Substitutions in a minibinder against a UspA domain-containing protein

The target was a UspA domain-containing protein from a Dehalococcoidia bacterium.

Target sequence: MRIRGRVLEQDTTKTILLPICGTEVDESAFSVAAWLAKASKSSVRALHVIEVSRDKPLDADLGEEADVGEQILEKIENLAKAEKCPIQAGIIQARSAGHAIVQEAQIRNVQTIVLGTSKIKGTAGDYFGRTVSHILRNSDCDVIIWRGGTYGQVSTERVE

Starting binder sequence: RPRPAGLAAPNPDGWRVARITPSPRRPGRYRIVFEPEPDSPYPRDEEYALRLQPEDLTPEVLARLRARAEANLRGDGPPFTAADVYRELRAAR

Here is the predicted structure of the unmutated complex.
């Protein structure tokens, strides 16, 4: 604390980190994160990770990938506005999404990571992908896995 | 890759700001690249870059980020960590 009469303590508003991948589970994963944020008086940080191949510089412009990421995040930001859910969004470029997500959660002192994943028919020994497995193994904060089913999830089959 | 000799200690979180790169296609947009310190427990290939939005930056914030990053790479002044960058960006909002 360094300013009298103004609190600059580390953020008392809890943050829920929501990685967003541009898949069909993004919206239902956001719904889970938004519900948790409302219940715990938290905000959501939506994060899109662009994995950069090692044959390119890490800070390559990647303009087309960035445009897609911005569109993905804009959809989530619009949902958050409609639900009056406080949200911030960001894009990072990294060699590994799992490592980057764990690092972001640590640096930003995140309360909970909400991970959306699709229904997966198990393969021998690996029901979760490497990114999800890495986050589960290495995160210090709470992790919620939303494995999207078809019942309560927006899908192309749920035409009104 | 060795940290230049100087008075400043290595960054305690194991990360340093390597560079701040402008986007040629989007004026006012930048990427901040973080690299592991040479001694850090992180593999060198876990570098990452934060893409900054225009609302995160004023000319004053950008100038501070650049000046602190440059000083830290020369070994001048206090450490400039990834957490410090995020703190600067949060304060600007």
């Amino acid at each position: 604390m360094r300013i009298r009469g103004r609190v600059l303590e580390q953020d008392t508003t809890k943050t829920i980190l929501l990685p967003i991948c541009g898949t069909e589970v993004d919206e239902s994963a956001f719904s889970v994160a938004a519900w948790l944020a409302k219940a715990s008086k938290s905000s959501v940080r939506a994060l899109h990770v662009i994995e950069v191949s090692r044959d390119k510089p890490l800070d390559a412009d990647l303009g087309e990938e960035a445009d897609v990421g911005e569109q993905i995040l804009e959809k989530i930001e619009n949902l958050a506005k409609a639900e009056k859910c406080p949200i911030q969004a960001g894009i990072i470029q990294a060699r590994s999404a799992g490592h980057a997500i764990v690092q972001e959660a640590q640096i930003r002192n995140v309360q909970t990571i909400v991970l959306g994943t699709s229904k997966i028919k198990g393969t021998a020994g690996d029901y979760f992908g490497r990114t999800v497995s890495h986050i589960l193994r290495n995160s210090d904060c709470d992790v919620i896995i939303w494995r999207g089913g078809t019942y309560g999830q927006v899908s192309t089959e749920r035409v009104e | 890759r060795p940290r230049p000799a100087g008075l400043a200690a290595p960054n305690p979180d194991g990360w340093r700001v390597a560079r701040i790169t402008p986007s040629p296609r989007r004026p006012g947009r930048y990427r901040i690249v973080f690299e592991p310190e040479p001694d850090s427990p992180y593999p060198r290939d876990e570098e990452y870059a934060l893409r900054l939005q225009p609302e995160d930056l004023t000319p004053e914030v950008l100038a501070r980020l650049r000046a602190r990053a440059e000083a830290n790479l020369r070994g001048d002044g206090p450490p400039f960590t990834a957490a410090d960058v995020y703190r600067e960006l949060r304060a600007a909002r």

All structures and binding outcomes described here were computed, and none was measured.

For the variant combining Glu46→Arg and Gln53→Ser, the predicted binding affinity declined. In the starting binder, loop residue Glu46 hydrogen-bonded to target His99 and rested against it, while Gln53, in another loop, only grazed target Glu70. The variant could not be placed reliably on the target, and the loss could not be assigned to either substitution alone. The starting design remained the parent sequence, the best so far and the basis for the next variant.

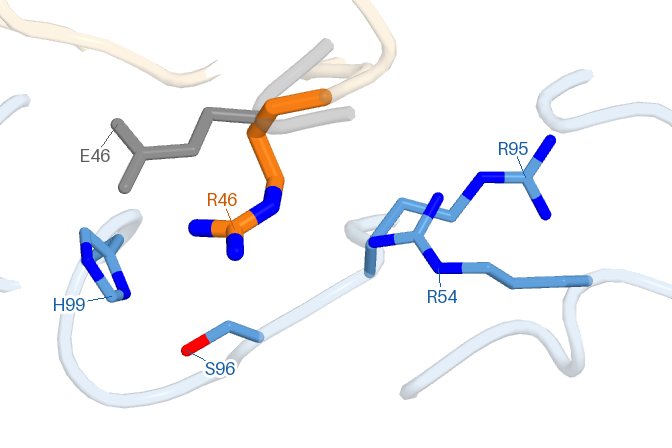
Glu46→Arg is overlaid on the parent's pose near target Arg54, Arg95, Ser96 and His99, with the old side chain gray, the new one orange and target residues blue. Throughout, dashed lines are the polar contacts of just the one model drawn; the text counts only contacts that most of the models share.

Carrying Glu47→Ala, the binder was predicted to attach more firmly. This loop glutamate had lain against target Leu58 and formed a salt bridge with target Arg95, whereas alanine made only glancing contact there. Elsewhere, binder Arg31 gained a hydrogen bond to the backbone of target Ala60, and binder Tyr48 gained one to target Glu104, although binder Pro24, Arg25 and Ala49 lost packing. The smaller side chain may have let the surrounding interface settle more favorably. Ala47 was carried forward.

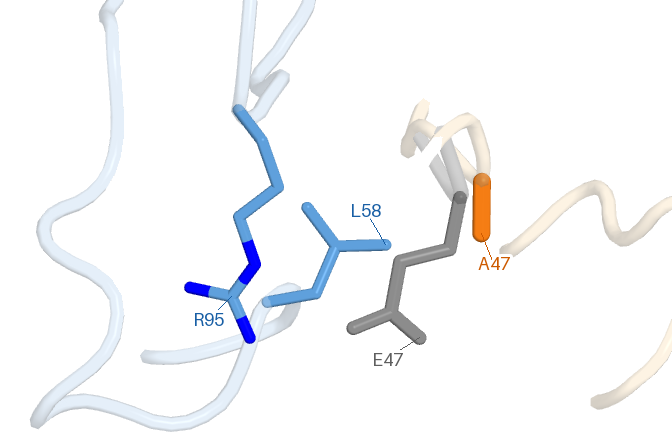
Glu47→Ala is shown with target Leu58 and Arg95.

Against the target, the Glu46→Gln form performed far worse than the parent sequence in the prediction. Glutamine kept the hydrogen bond and packing with target His99, but the binder shifted, and its Thr21 and Ser23 lost their hydrogen bonds to target Asp59 and Asp61, respectively. Because glutamine is close to glutamate in shape but neutral, the result suggested that the negative charge helped position the binder. Glu46 was retained.

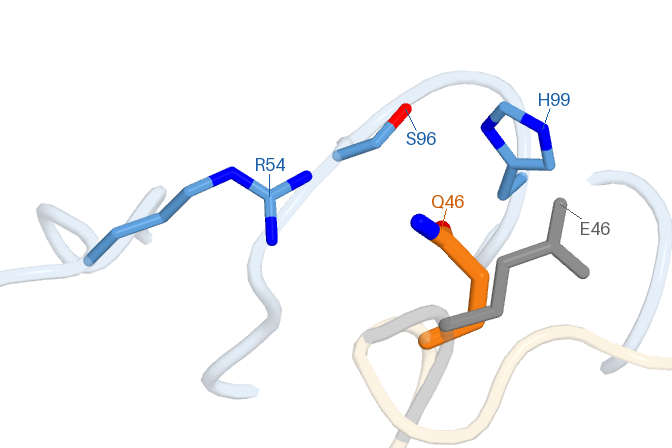
Glu46→Gln is shown with target Arg54, Ser96 and His99.

For the Glu46→Pro variant, the computed affinity fell sharply, and no dependable bound arrangement emerged. Proline cannot reproduce the side-chain hydrogen bond from glutamate to target His99, carries no charge and restricts the backbone. Any of these could have unsettled the loop, and the substitution was dropped.

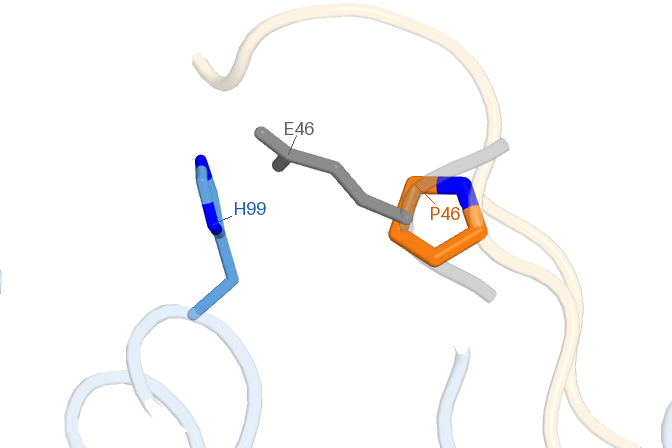
Glu46→Pro is overlaid on the parent's pose beside target His99.

With Thr21→Trp, the binder was expected to attach much less firmly. Threonine, in the binder's first strand, had hydrogen-bonded to target Asp59. The variant's position on the target was too uncertain to read new contacts from, but a bulky indole plausibly did not fit where a small hydroxyl group had met the carboxylate. Thr21 stayed.

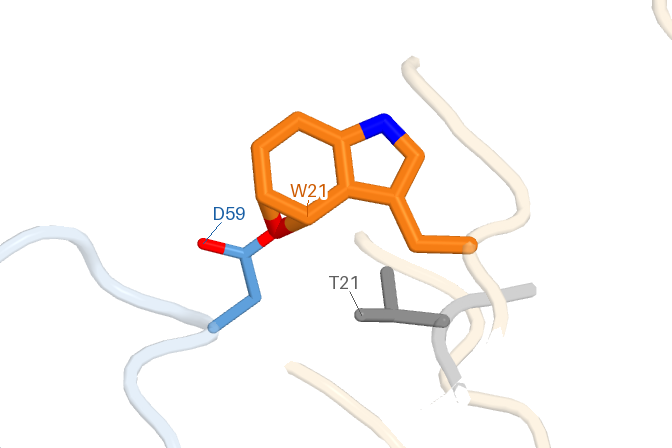
Thr21→Trp is shown with target Asp59.

The form carrying Trp15→Phe and Gln53→Arg was predicted to perform better than the parent sequence. In the first strand, phenylalanine preserved tryptophan's packing against target Gln103 but gave up the hydrogen bond to it. Where Gln53 had scarcely reached target Glu70, arginine formed salt bridges with target Glu70 and Glu77, lay against target Ala89 and hydrogen-bonded to its backbone. Binder Tyr48 lost its contacts with target Glu104. A long, positive side chain seemed well suited to this acidic patch, though this variant alone could not apportion the gain. Both substitutions entered the parent sequence.

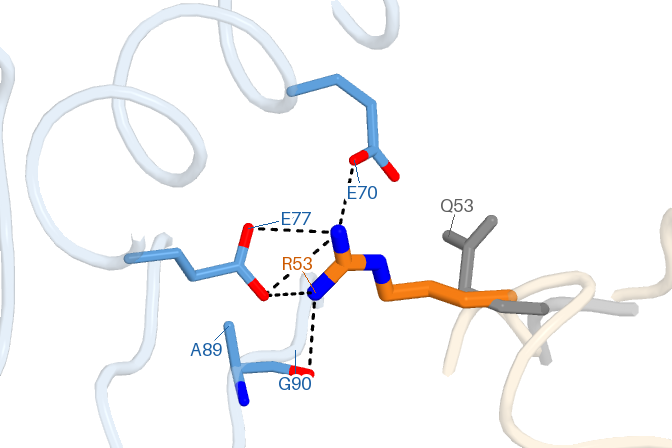
Gln53→Arg is shown with target Glu70, Glu77, Ala89 and Gly90.

For the Ser23→Asn variant, the modelled affinity declined. The loop serine had hydrogen-bonded to target Asp61, which asparagine only brushed. The hydrogen bond from binder Tyr42 to target Gln106 also disappeared, as did the packing of binder Arg51 against target Ala66. Asparagine can donate hydrogen bonds, so the difficulty probably lay in its length and geometry. Ser23 was kept.

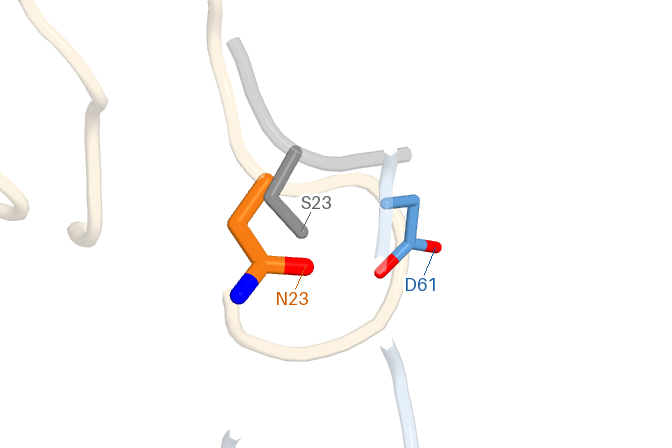
Ser23→Asn is shown with target Asp61.

Carrying Asp45→Glu and Arg90→Lys, the binder was predicted to attach about as firmly as before. Either acid at loop position 45 made only marginal contact with target Arg95. In the binder's second helix, Arg90 had formed a salt bridge with target Asp11, while lysine found no lasting partner. That bridge therefore seemed to contribute little, unless the two substitutions offset each other. Neither was carried forward.

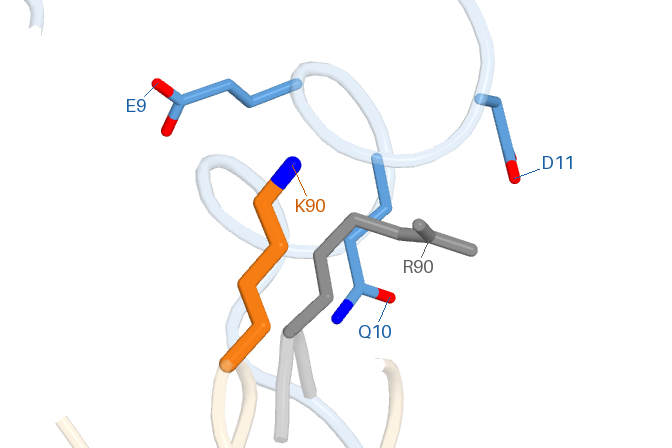
Arg90→Lys is shown with target Glu9, Gln10 and Asp11.

The Ala82→Tyr form fared worse than the parent sequence in predicted binding. Alanine, in the second helix, sat against target Ile107. Tyrosine kept that contact and added packing and a hydrogen bond with target Glu104, while binder Tyr48 traded its contact with target Ile107 for one with target Gln103. The added contacts did not explain the decline, although the large ring may have disturbed the neighboring hydrophobic packing. Ala82 remained.

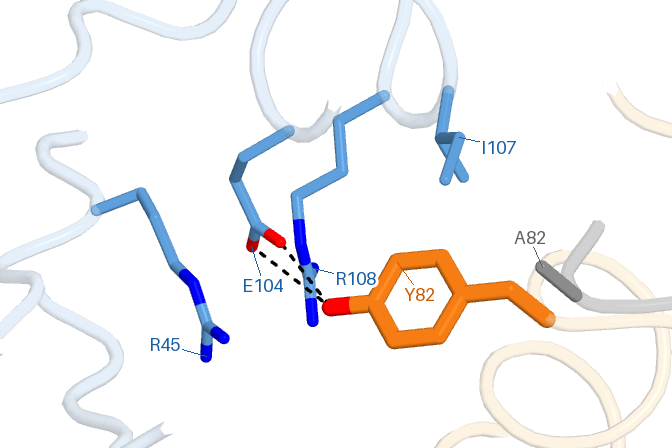
Ala82→Tyr is shown with target Arg45, Glu104, Ile107 and Arg108.

For the Arg53→Gln variant, the predicted affinity dropped. Restoring glutamine removed the salt bridges to target Glu70 and Glu77 and the contacts with target Ala89, leaving only a faint touch on Glu70. Since binder Phe15 was still present, this reversal isolated position 53 and showed that arginine itself helped in the predictions, probably through both charge and reach. Arg53 was retained.

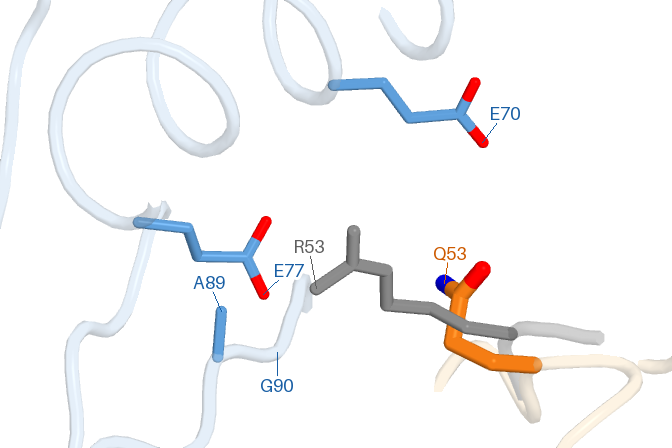
Arg53→Gln is shown with target Glu70, Glu77, Ala89 and Gly90.

With Ser23→Tyr, the binder was computed to hold the target less firmly. Tyrosine leaned against target Asp61 in place of serine's hydrogen bond. Binder Thr21 also lost its hydrogen bond to target Asp59, and binder Arg31 its salt bridge with target Asp61. Together with the asparagine result, this suggested that the site suited a hydroxyl held close to the backbone. The parent sequence was unchanged.

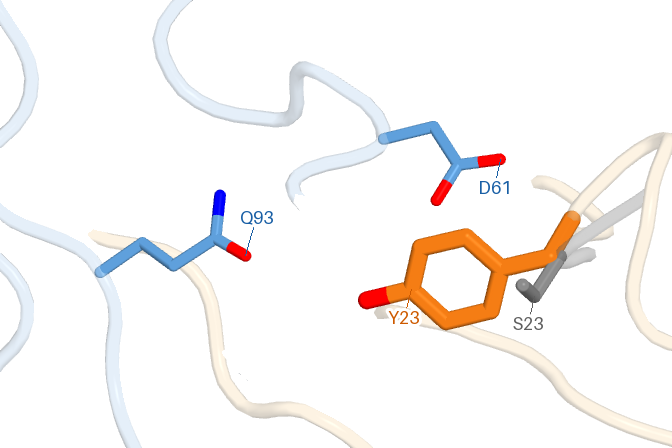
Ser23→Tyr is shown with target Asp61 and Gln93.

The form with Glu46→Arg alone was predicted to perform far worse than the parent sequence. In that parent, Glu46 hydrogen-bonded to target His99 and Gln103, whereas the arginine variant had no trustworthy placement. Reversing the charge near target His99 and Arg95 was a likely cause, consistent with the losses for neutral glutamine and proline. Glu46 again stayed.

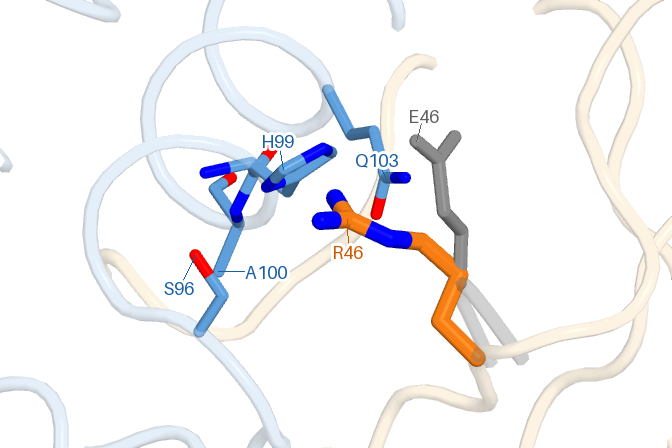
Glu46→Arg is overlaid on the parent's pose near target Ser96, His99, Ala100 and Gln103.

For the Arg51→His variant, the modelled affinity held about steady. Histidine, in the third strand, preserved the backbone pairing with target Ile91, the hydrogen bond to target Gln93 and the packing against both residues and target Ala66. The salt bridges from binder positions 51 and 31 to target Asp61 were lost, and binder Glu55 came near the similarly charged target Glu70. Strand pairing and packing thus appeared to matter more than charge at position 51. The parent sequence kept arginine.

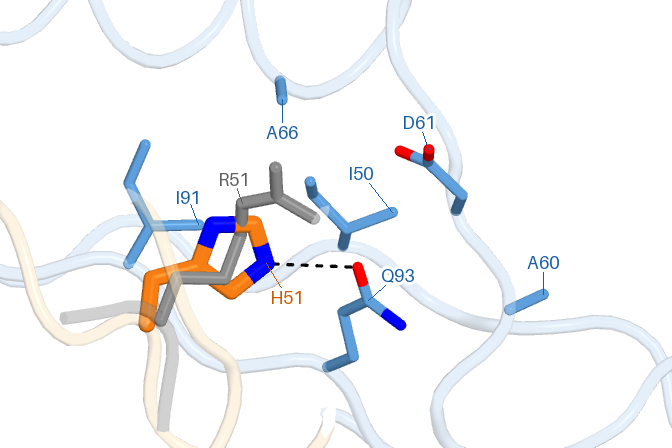
Arg51→His is shown with target Ile50, Ala60, Asp61, Ala66, Ile91 and Gln93.

Carrying Val33→Tyr, the binder was expected to attach far less firmly. Valine, in the second strand, rested against target Asp59, and tyrosine extended that contact to target Leu58. However, binder Thr21 and Ser23 lost their hydrogen bonds to target Asp59 and Asp61, and binder Arg31 no longer packed against Asp59. The larger ring probably pushed this target loop out of its fit with the binder's sheet. Val33 was kept.

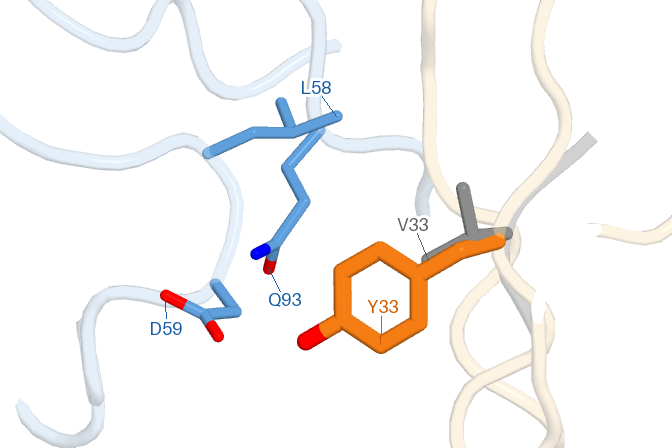
Val33→Tyr is shown with target Leu58, Asp59 and Gln93.

Against the target, the Arg90→Asp form outperformed the parent sequence in the prediction. The charge reversal gave this helix position a different salt-bridge partner, target Arg108 in place of target Asp11. Binder Tyr86 also lay against Arg108, so aspartate may have reinforced an existing patch while removing a positive charge from its vicinity. Asp90 was carried forward.

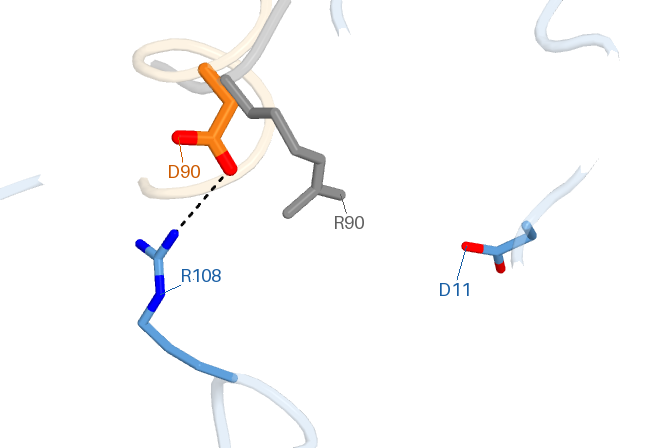
Arg90→Asp is shown with target Asp11 and Arg108.

For the Arg31→Glu variant, the predicted affinity declined steeply. Arginine, in the second strand, had stretched along target Asp59, Ala60 and Asp61 and hydrogen-bonded to the Asp59 backbone. Glutamate lost these contacts and put a negative charge beside Asp59, which probably repelled the acidic loop. New contacts elsewhere, including a salt bridge from binder Arg29 to target Glu70, did not make up the difference. Arg31 was retained.

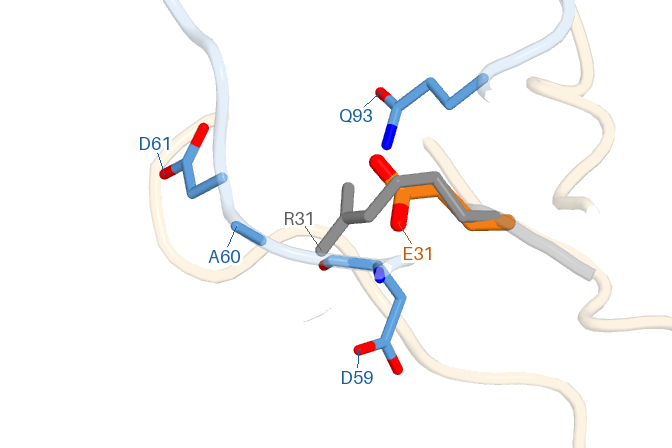
Arg31→Glu is shown with target Asp59, Ala60, Asp61 and Gln93.

The best design overall carried Trp15→Phe, Glu47→Ala, Gln53→Arg and Arg90→Asp. It was predicted to bind far better than the starting binder, and its interface was modelled with confidence.

Final binder sequence: RPRPAGLAAPNPDGFRVARITPSPRRPGRYRIVFEPEPDSPYPRDEAYALRLRPEDLTPEVLARLRARAEANLRGDGPPFTAADVYRELDAAR

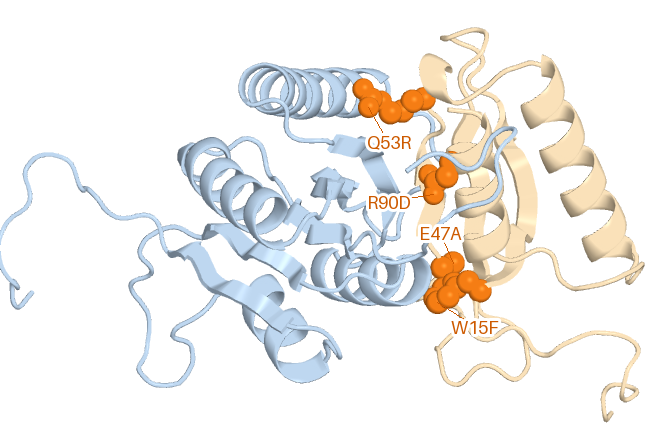
The whole final complex is shown with the target pale blue, the binder pale orange and the side chains that differ from the start as orange spheres.

The predictions favored a binder whose third strand paired with target Ile91 and Gln93 through the backbone of positions 51 and 49, with either arginine or histidine at 51. In the preceding binder loop, they favored glutamate at 46, facing target His99 and Gln103, and alanine over glutamate at 47. Glutamine, proline and arginine at 46 each carried a large predicted cost when tried alone.

Around the target's acidic Asp59 to Asp61 loop, the predictions favored arginine at binder position 31 and the compact side chains of Thr21, Ser23 and Val33, although the Ser23 hydrogen bond was not among the final design's contacts. Elsewhere they favored complementary charges, with binder Arg53 reaching target Glu70 and Glu77 and binder Asp90 meeting target Arg108. Binder Phe15, Tyr48, Ala82 and Tyr86 gathered around target Ile107, though no separate benefit of Phe15 was established and neither tyrosine was varied. The changes to avoid, on these predictions, were losing the acid at binder position 46, placing an acid at 31, and enlarging the side chains at 21, 23, 33 or 82, even where the larger residue made new contacts of its own.